# Fitting an antibody to a surface of mixed charge

How does an antibody grip a patch where acidic and basic side chains lie side by side? Each charge it buries must be compensated for lost water, and a group that attracts one residue may repel the next. That was the problem posed by this site on a DUF3876 domain-containing protein from Bacteroidia.

The target sequence was: MSDPLKCQQYFLLEDIRGKWVSCGGDRSRMPEVHIYRTGVYHHRIKFSYDPNTVFNCPLWHRWGVTFFYLYGRIQLKYDAERDVLILSDYGDYYRAED

The starting antibody Fv was: VH: QVQLQESGPGLVKPSETLSLTCTVSGFSISDYDWHWVRQAPGKGLEWLGVILEDGVAEYNTPFTSRLTISVDTSKNQFSLKLSSVTAADTAVYYCARSNTRYLKHWGQGTLVTVSS VL: EIVLTQSPDFQSVTPKEKVTITCRASQSIYRNLHWYQQKPDQSPKLLIKHASILKSGIPSRFSGSGSGTDFTLTINSLEAEDAATYYCQQGRNYLWTFGQGTKLEIK

Computed backbone of the complex, before any changes:
Amino acid sequence: MSDPLKCQQYFLLEDIRGKWVSCGGDRSRMPEVHIYRTGVYHHRIKFSYDPNTVFNCPLWHRWGVTFFYLYGRIQLKYDAERDVLILSDYGDYYRAED
Amino acid sequence: QVQLQESGPGLVKPSETLSLTCTVSGFSISDYDWHWVRQAPGKGLEWLGVILEDGVAEYNTPFTSRLTISVDTSKNQFSLKLSSVTAADTAVYYCARSNTRYLKHWGQGTLVTVSS
Amino acid sequence: EIVLTQSPDFQSVTPKEKVTITCRASQSIYRNLHWYQQKPDQSPKLLIKHASILKSGIPSRFSGSGSGTDFTLTINSLEAEDAATYYCQQGRNYLWTFGQGTKLEIK
Repeated sequence: MSDPLKCQQYFLLEDIRGKWVSCGGDRSRMPEVHIYRTGVYHHRIKFSYDPNTVFNCPLWHRWGVTFFYLYGRIQLKYDAERDVLILSDYGDYYRAED
Repeated sequence: QVQLQESGPGLVKPSETLSLTCTVSGFSISDYDWHWVRQAPGKGLEWLGVILEDGVAEYNTPFTSRLTISVDTSKNQFSLKLSSVTAADTAVYYCARSNTRYLKHWGQGTLVTVSS
Repeated sequence: EIVLTQSPDFQSVTPKEKVTITCRASQSIYRNLHWYQQKPDQSPKLLIKHASILKSGIPSRFSGSGSGTDFTLTINSLEAEDAATYYCQQGRNYLWTFGQGTKLEIK
């Protein structure tokens, strides 16, 4: 029967790793996001408003919820059908094209 | 713009080590995943492995004992070493960059022939 | 390992006709299926990402559909320049795989 990772939250942290931007690119309200690894089992989220205003936080995966803390708790959801990352209080993010 | 260029010997003797380097320009090699893909003449694409943004490499199962992928950030390069080669390793070798899902940026490919 | 099986392996087609290529995954990959075109002596070129999203600059005659295990690439009105080999690819998690390829030739 079930894979424990399948039961946790509908997506793996590896599913959301990468660079994400808002629709329209308004960094003043929705900073650029980079979800990345710093080790085999450690993911972090980097918020970049501009080169001098950057926040870098640990990303937590507990109780079936993916979240981090930046002036409060921010929850992440992922729409795998559209490949859209959804941050509470910020909105929809799209994977950066490169 | 991102540009990738493979370099290395075009001819390698059987049982020796195939060594290739991919030089990246236009971007820093940090913060991205870098792949090697090969294609034997007349055959399909074969994924060899990736070096992730944190320096950890992952290899396709048949290659785990022979393949090493490494990165040199000071030279903005990543490399492939494939040991104990045979004629079956004759292929065009491509380097590529991913956004964790797909390969938008590819090198031009370099043919490596394994022959006495 | 997730095996991608394409069909057909080869197809000879007439210009202006509709062409359908399929890719079947050995287990669900959601919409994490991407399509590439490779012309002779060239590097592969990304056509479609996430099953159905055309990469910028790709002609609208190309389309993709599917989710889970069954995926389709469609060329609605084939042009001579579409003669190429087409590959599907998945890369969820760390182990990436390509389908075996589908070669299209012009009659």

All structures and effects on binding here were computed, so they are plausible estimates rather than measurements. I label antibody residues heavy or light; unlabelled residues belong to the target. Numbering is sequential along each chain. Each mutant was made from the best design so far, the incumbent, and compared with it.

## The acidic tail and the surrounding loops

The first replacement was heavy K104R, and the predicted verdict was stabilizing for binding. In CDR-H3, lysine had hydrogen-bonded to the backbone of D98, the target's terminal residue. Arginine formed a salt bridge with D98, perhaps because its guanidinium pairs well with a carboxylate. This mutant became the incumbent.

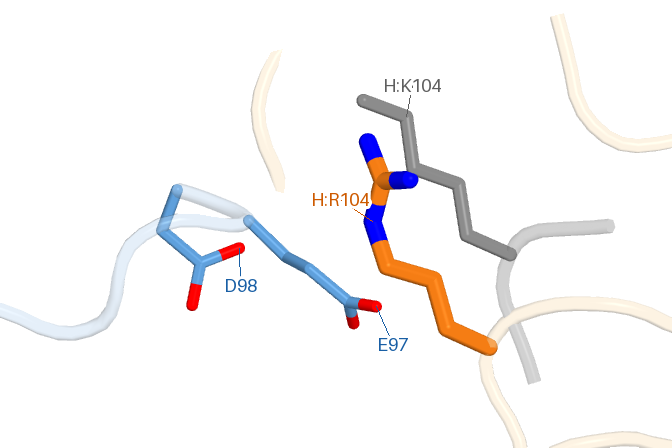
Heavy K104R near E97 and D98, with the old side chain gray, the new one orange and target residues blue. The close-ups each come from a single predicted structure, whose polar contacts are dashed; a bond that most other predictions lack is treated as absent in the text.

Applied together, heavy D54I and light R31Y were predicted to be highly detrimental to binding. The aspartate had formed a salt bridge with R37, and the arginine had rested against A80 and E81. No reliable pose emerged, so the new contacts and each replacement's share remained unknown.

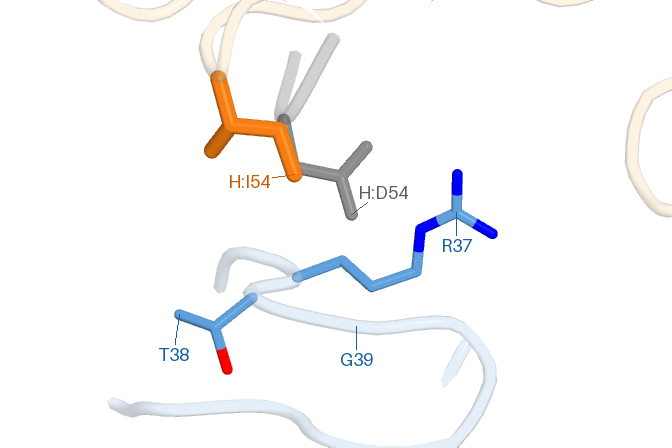
Heavy D54I with target R37, T38 and G39.

The bottom line on heavy T100N with light I53L was improved predicted binding. Threonine had leaned on R95, whereas asparagine hydrogen-bonded to the backbone of the helical residues E14 and D15. Leucine kept isoleucine's contacts with R82 and D83 and added E81. Either the amide's reach or leucine's shape could have helped, and both were carried forward.

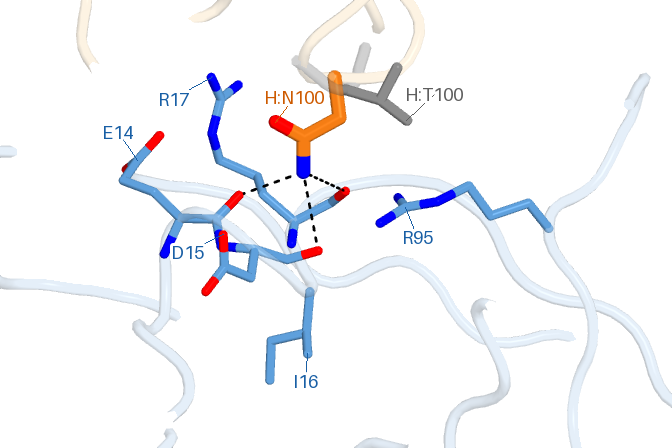
Heavy T100N with target E14 through R17, and R95.

Computed binding under heavy Y102K was severely impaired. This CDR-H3 tyrosine had only grazed D83 and R95, and lysine found no lasting partner. Such faint contacts hardly explained the loss; perhaps the ring supported the loop, or a positive charge sat poorly near R95.

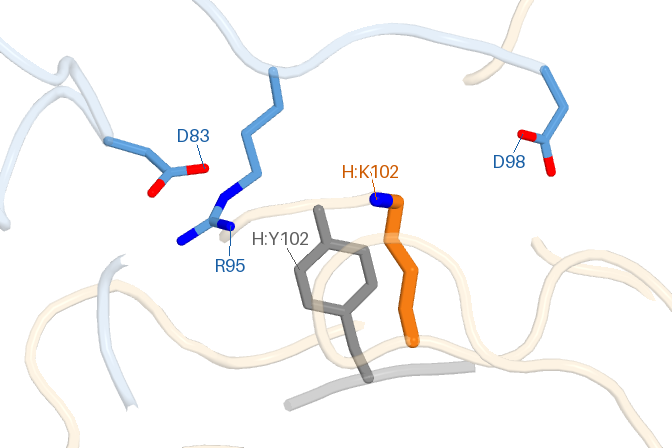
Heavy Y102K with target D83, R95 and D98.

For light L53Y, the predicted verdict was destabilizing for binding. The CDR-L2 leucine had nestled against E81, R82 and D83. Tyrosine held no steady contact and the whole pose shifted, suggesting that the ring was too bulky here.

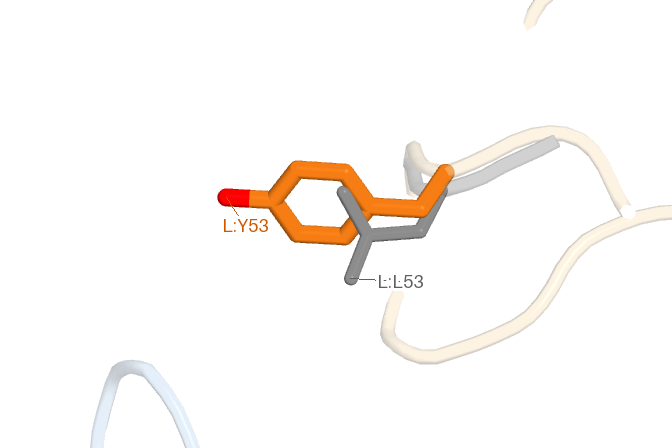
Light L53Y, with the old binder laid onto the new pose and no target residue near enough to draw.

## The basic strands and CDR-H3

Applied to the incumbent, heavy E58Y was predicted to benefit binding. Glutamate in CDR-H2 had lacked a consistent partner, while tyrosine hydrogen-bonded to the strand residue R37, probably thanks to its longer reach. Heavy N99 also gained contacts with K19 and R95. The tyrosine was kept.

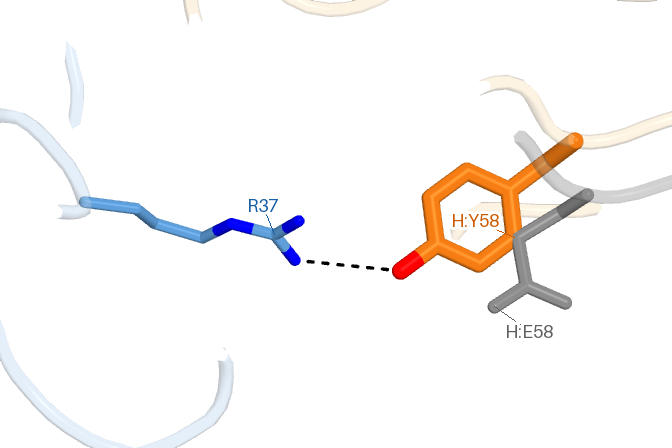
Heavy E58Y with target R37.

The bottom line on heavy R104E was poorer predicted binding. By then the arginine only brushed E97, and glutamate made no lasting contact. Heavy R97 also lost its hydrogen bond to the D98 backbone. Repulsion from the acidic tail seemed a likely cause, and arginine stayed.

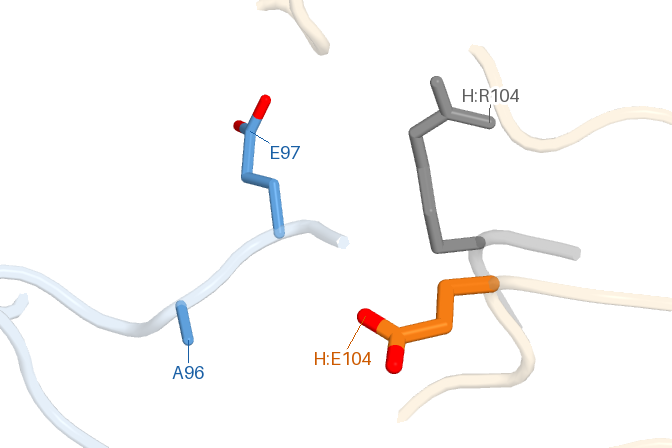
Heavy R104E with target A96 and E97.

Modelled binding under heavy D31G with heavy R101K was improved. Glycine gave up aspartate's salt bridge to K19 and its packing against H34, merely skimming both. Lysine kept arginine's salt bridge to D15 and also packed against it. A closer fit there may have outweighed the loss, although neither replacement was tested alone. Both entered the incumbent.

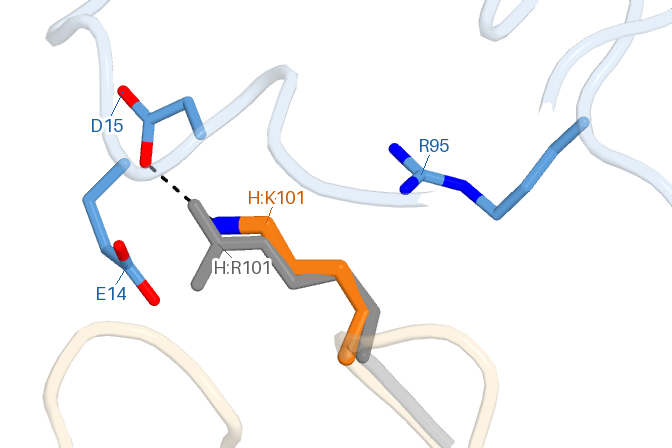
Heavy R101K with target E14, D15 and R95.

Next came heavy G31D with heavy V56F, and the computed verdict was destabilizing for binding. Aspartate recovered the K19 salt bridge and H34 packing. Phenylalanine lay against V40, where valine had only grazed R37. These gains did not explain the result, though heavy H105 lost its hydrogen bond to the E97 backbone.

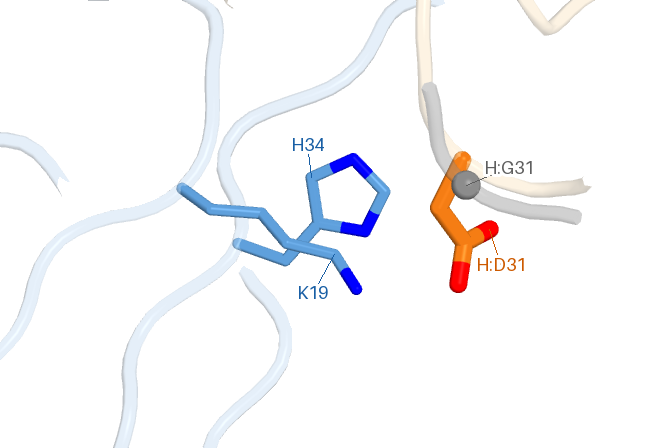
Heavy G31D with target K19 and H34.

## The edge around D83

Applied together, light H50Y and light L53Y were predicted to be highly detrimental to binding. At light position 50, tyrosine still touched D83 but lacked histidine's hydrogen bond to it. At light position 53, leucine's packing against E81 and R82 dwindled to a glancing contact. The larger rings may have crowded CDR-L2.

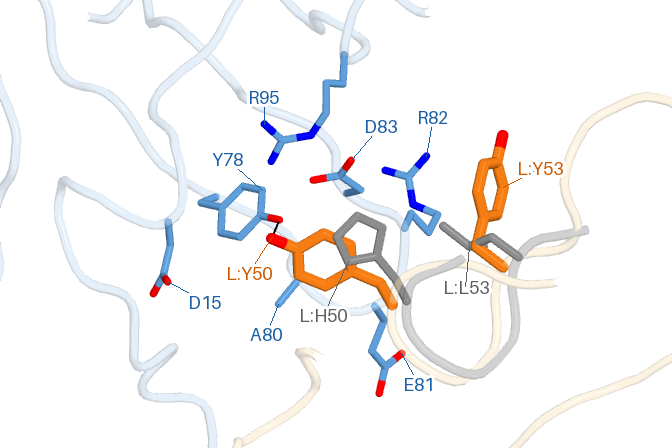
Light H50Y and light L53Y with target residues including E81, R82 and D83.

## The patch around R17, R37 and E14

The bottom line on heavy E53Q was much poorer predicted binding. Glutamate had made a salt bridge with R17 and a hydrogen bond to H34. Glutamine instead lay against Y36 and bonded to the R37 backbone. Because these side chains are nearly the same size, the result pointed to the negative charge as what mattered.

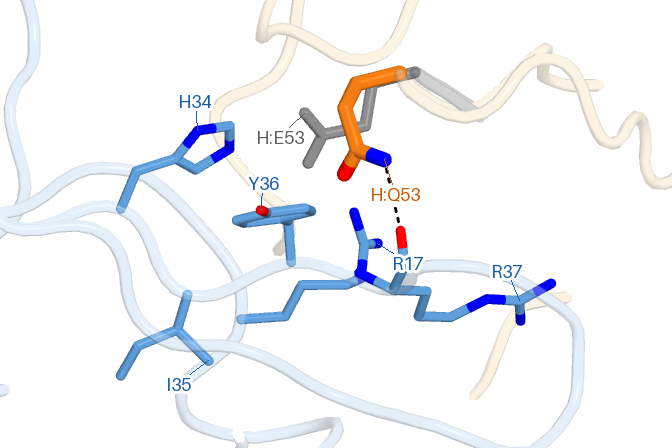
Heavy E53Q with target R17 and H34 through R37.

Predicted binding under heavy D54E with heavy N99Y was severely impaired. Aspartate had paired with R37, while asparagine had fitted against G18 and K19 and hydrogen-bonded to the backbone of K19 and A96. Both replacements added bulk, but without a trustworthy pose the cause remained open.

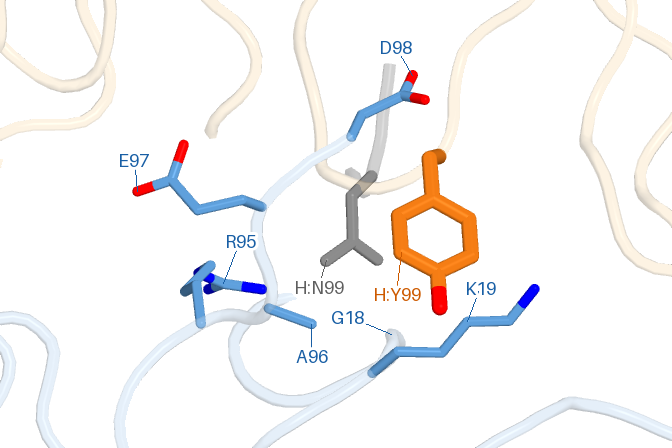
Heavy N99Y with target G18, K19 and R95 through D98.

For heavy D54S with light Y94F, the predicted verdict was destabilizing for binding. Serine lost aspartate's salt bridge and packing with R37. Phenylalanine still rested on E14 but lacked the hydroxyl that had bonded to E14 and R37. Heavy Y58 lost its hydrogen bond to R37 too, so the unravelling of that polar network was a plausible cause.

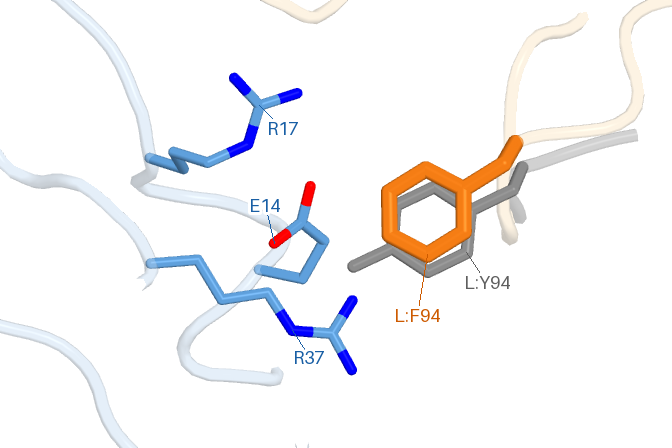
Light Y94F with target E14, R17 and R37.

Applied to the incumbent, heavy D33W with light L53N was predicted to be detrimental to binding. Tryptophan lay against R17 in place of aspartate's salt bridge. Asparagine traded leucine's packing against E81 and R82 for a hydrogen bond to the E81 backbone. Together, the new contacts apparently failed to repay the old ones.

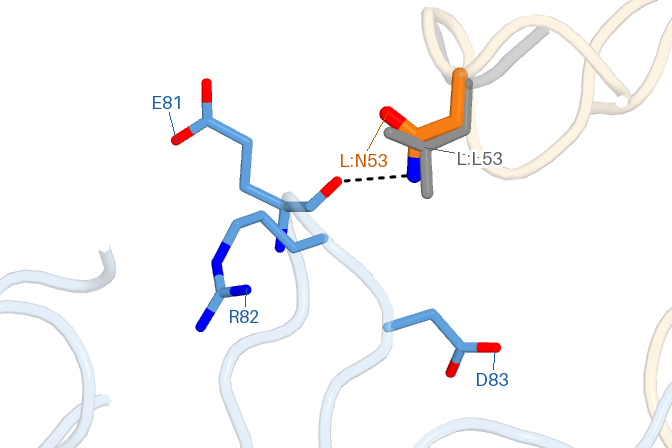
Light L53N with target E81, R82 and D83.

The bottom line on light Y94Q was that predicted binding was essentially unaffected. Glutamine kept the hydrogen bond to E14, while losing tyrosine's packing there and its bond to R37. A polar link to E14 may therefore have been enough at this CDR-L3 position. The incumbent kept its tyrosine.

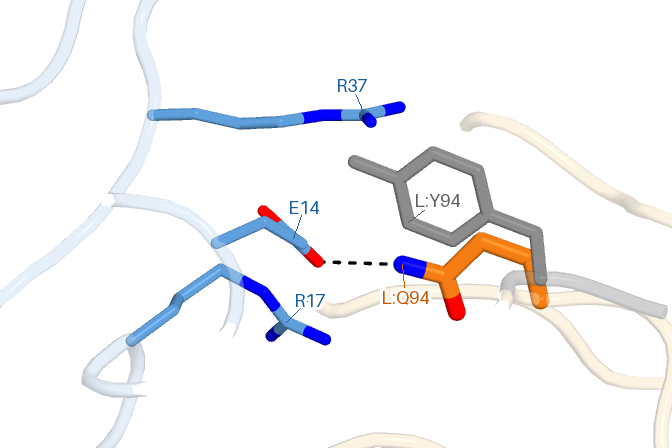
Light Y94Q with target E14, R17 and R37.

Computed binding under heavy V56D with light K55L was roughly preserved. Aspartate turned valine's faint touch on R37 into a salt bridge, while neither residue at light position 55 engaged the target steadily. R37 already had several partners, so another may have added little. Neither replacement was kept.

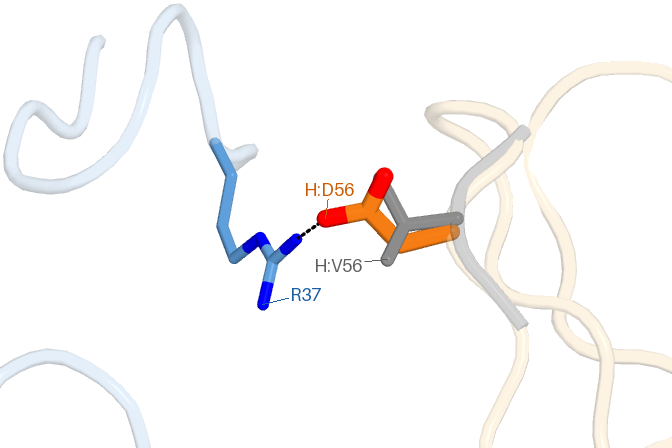
Heavy V56D with target R37.

For heavy N100T with light K55L, the predicted verdict was destabilizing for binding. Threonine retained asparagine's packing and backbone hydrogen bond at R17 but lost the bond to the E14 backbone. Light position 55 again had no steady contact. The earlier mutants at these positions made threonine the likelier cause, without isolating it.

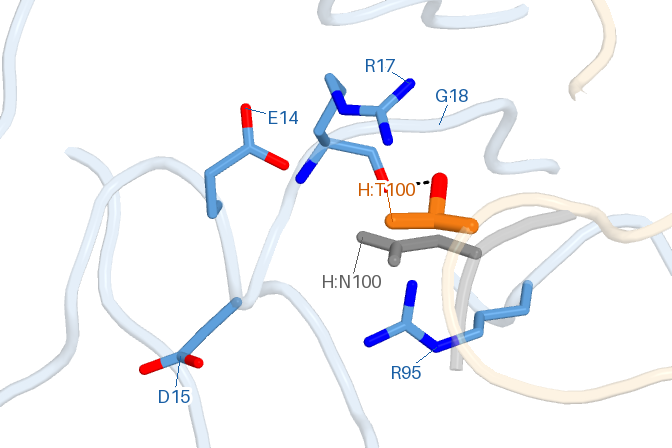
Heavy N100T with target E14, D15, R17, G18 and R95.

## The whole interface

The best design carried heavy D31G, heavy E58Y, heavy T100N, heavy R101K, heavy K104R and light I53L. It was predicted to bind far better than the starting antibody, with a confidently modelled interface.

Its sequence was: VH: QVQLQESGPGLVKPSETLSLTCTVSGFSISGYDWHWVRQAPGKGLEWLGVILEDGVAYYNTPFTSRLTISVDTSKNQFSLKLSSVTAADTAVYYCARSNNKYLRHWGQGTLVTVSS VL: EIVLTQSPDFQSVTPKEKVTITCRASQSIYRNLHWYQQKPDQSPKLLIKHASLLKSGIPSRFSGSGSGTDFTLTINSLEAEDAATYYCQQGRNYLWTFGQGTKLEIK

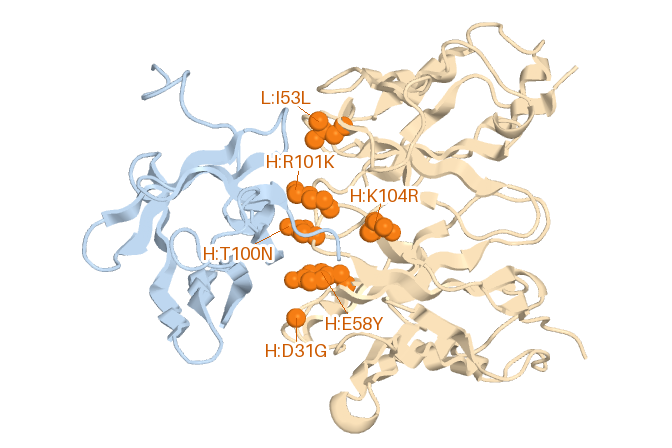
The final complex, with the target pale blue, the binder pale orange and side chains that differ from the start as orange spheres.

So what did this target want? The predictions favored acids facing its arginines: heavy E53 most clearly, joined by heavy D33 at R17, and heavy D54 at R37, where heavy Y58 added a hydrogen bond. They favored positive charge near its acids, with heavy R104 by the tail and heavy K101 at D15. Light R92 and light K49, never varied, bridged to D15 and E97 respectively.

Among the remaining positions, the favored design used small amides, heavy N99 and heavy N100, to reach the target's backbone. Light H50 hydrogen-bonded to D83, light L53 supplied compact packing against E81 and R82, and light position 94 accepted either tyrosine or glutamine as a partner for E14.

The predictions argued against neutralizing heavy E53, or placing an acid at heavy position 104, lysine at heavy position 102 or tyrosine at light position 53. Paired replacements that put large rings in place of established polar contacts also fared poorly, and an extra salt bridge was no guarantee of better predicted binding.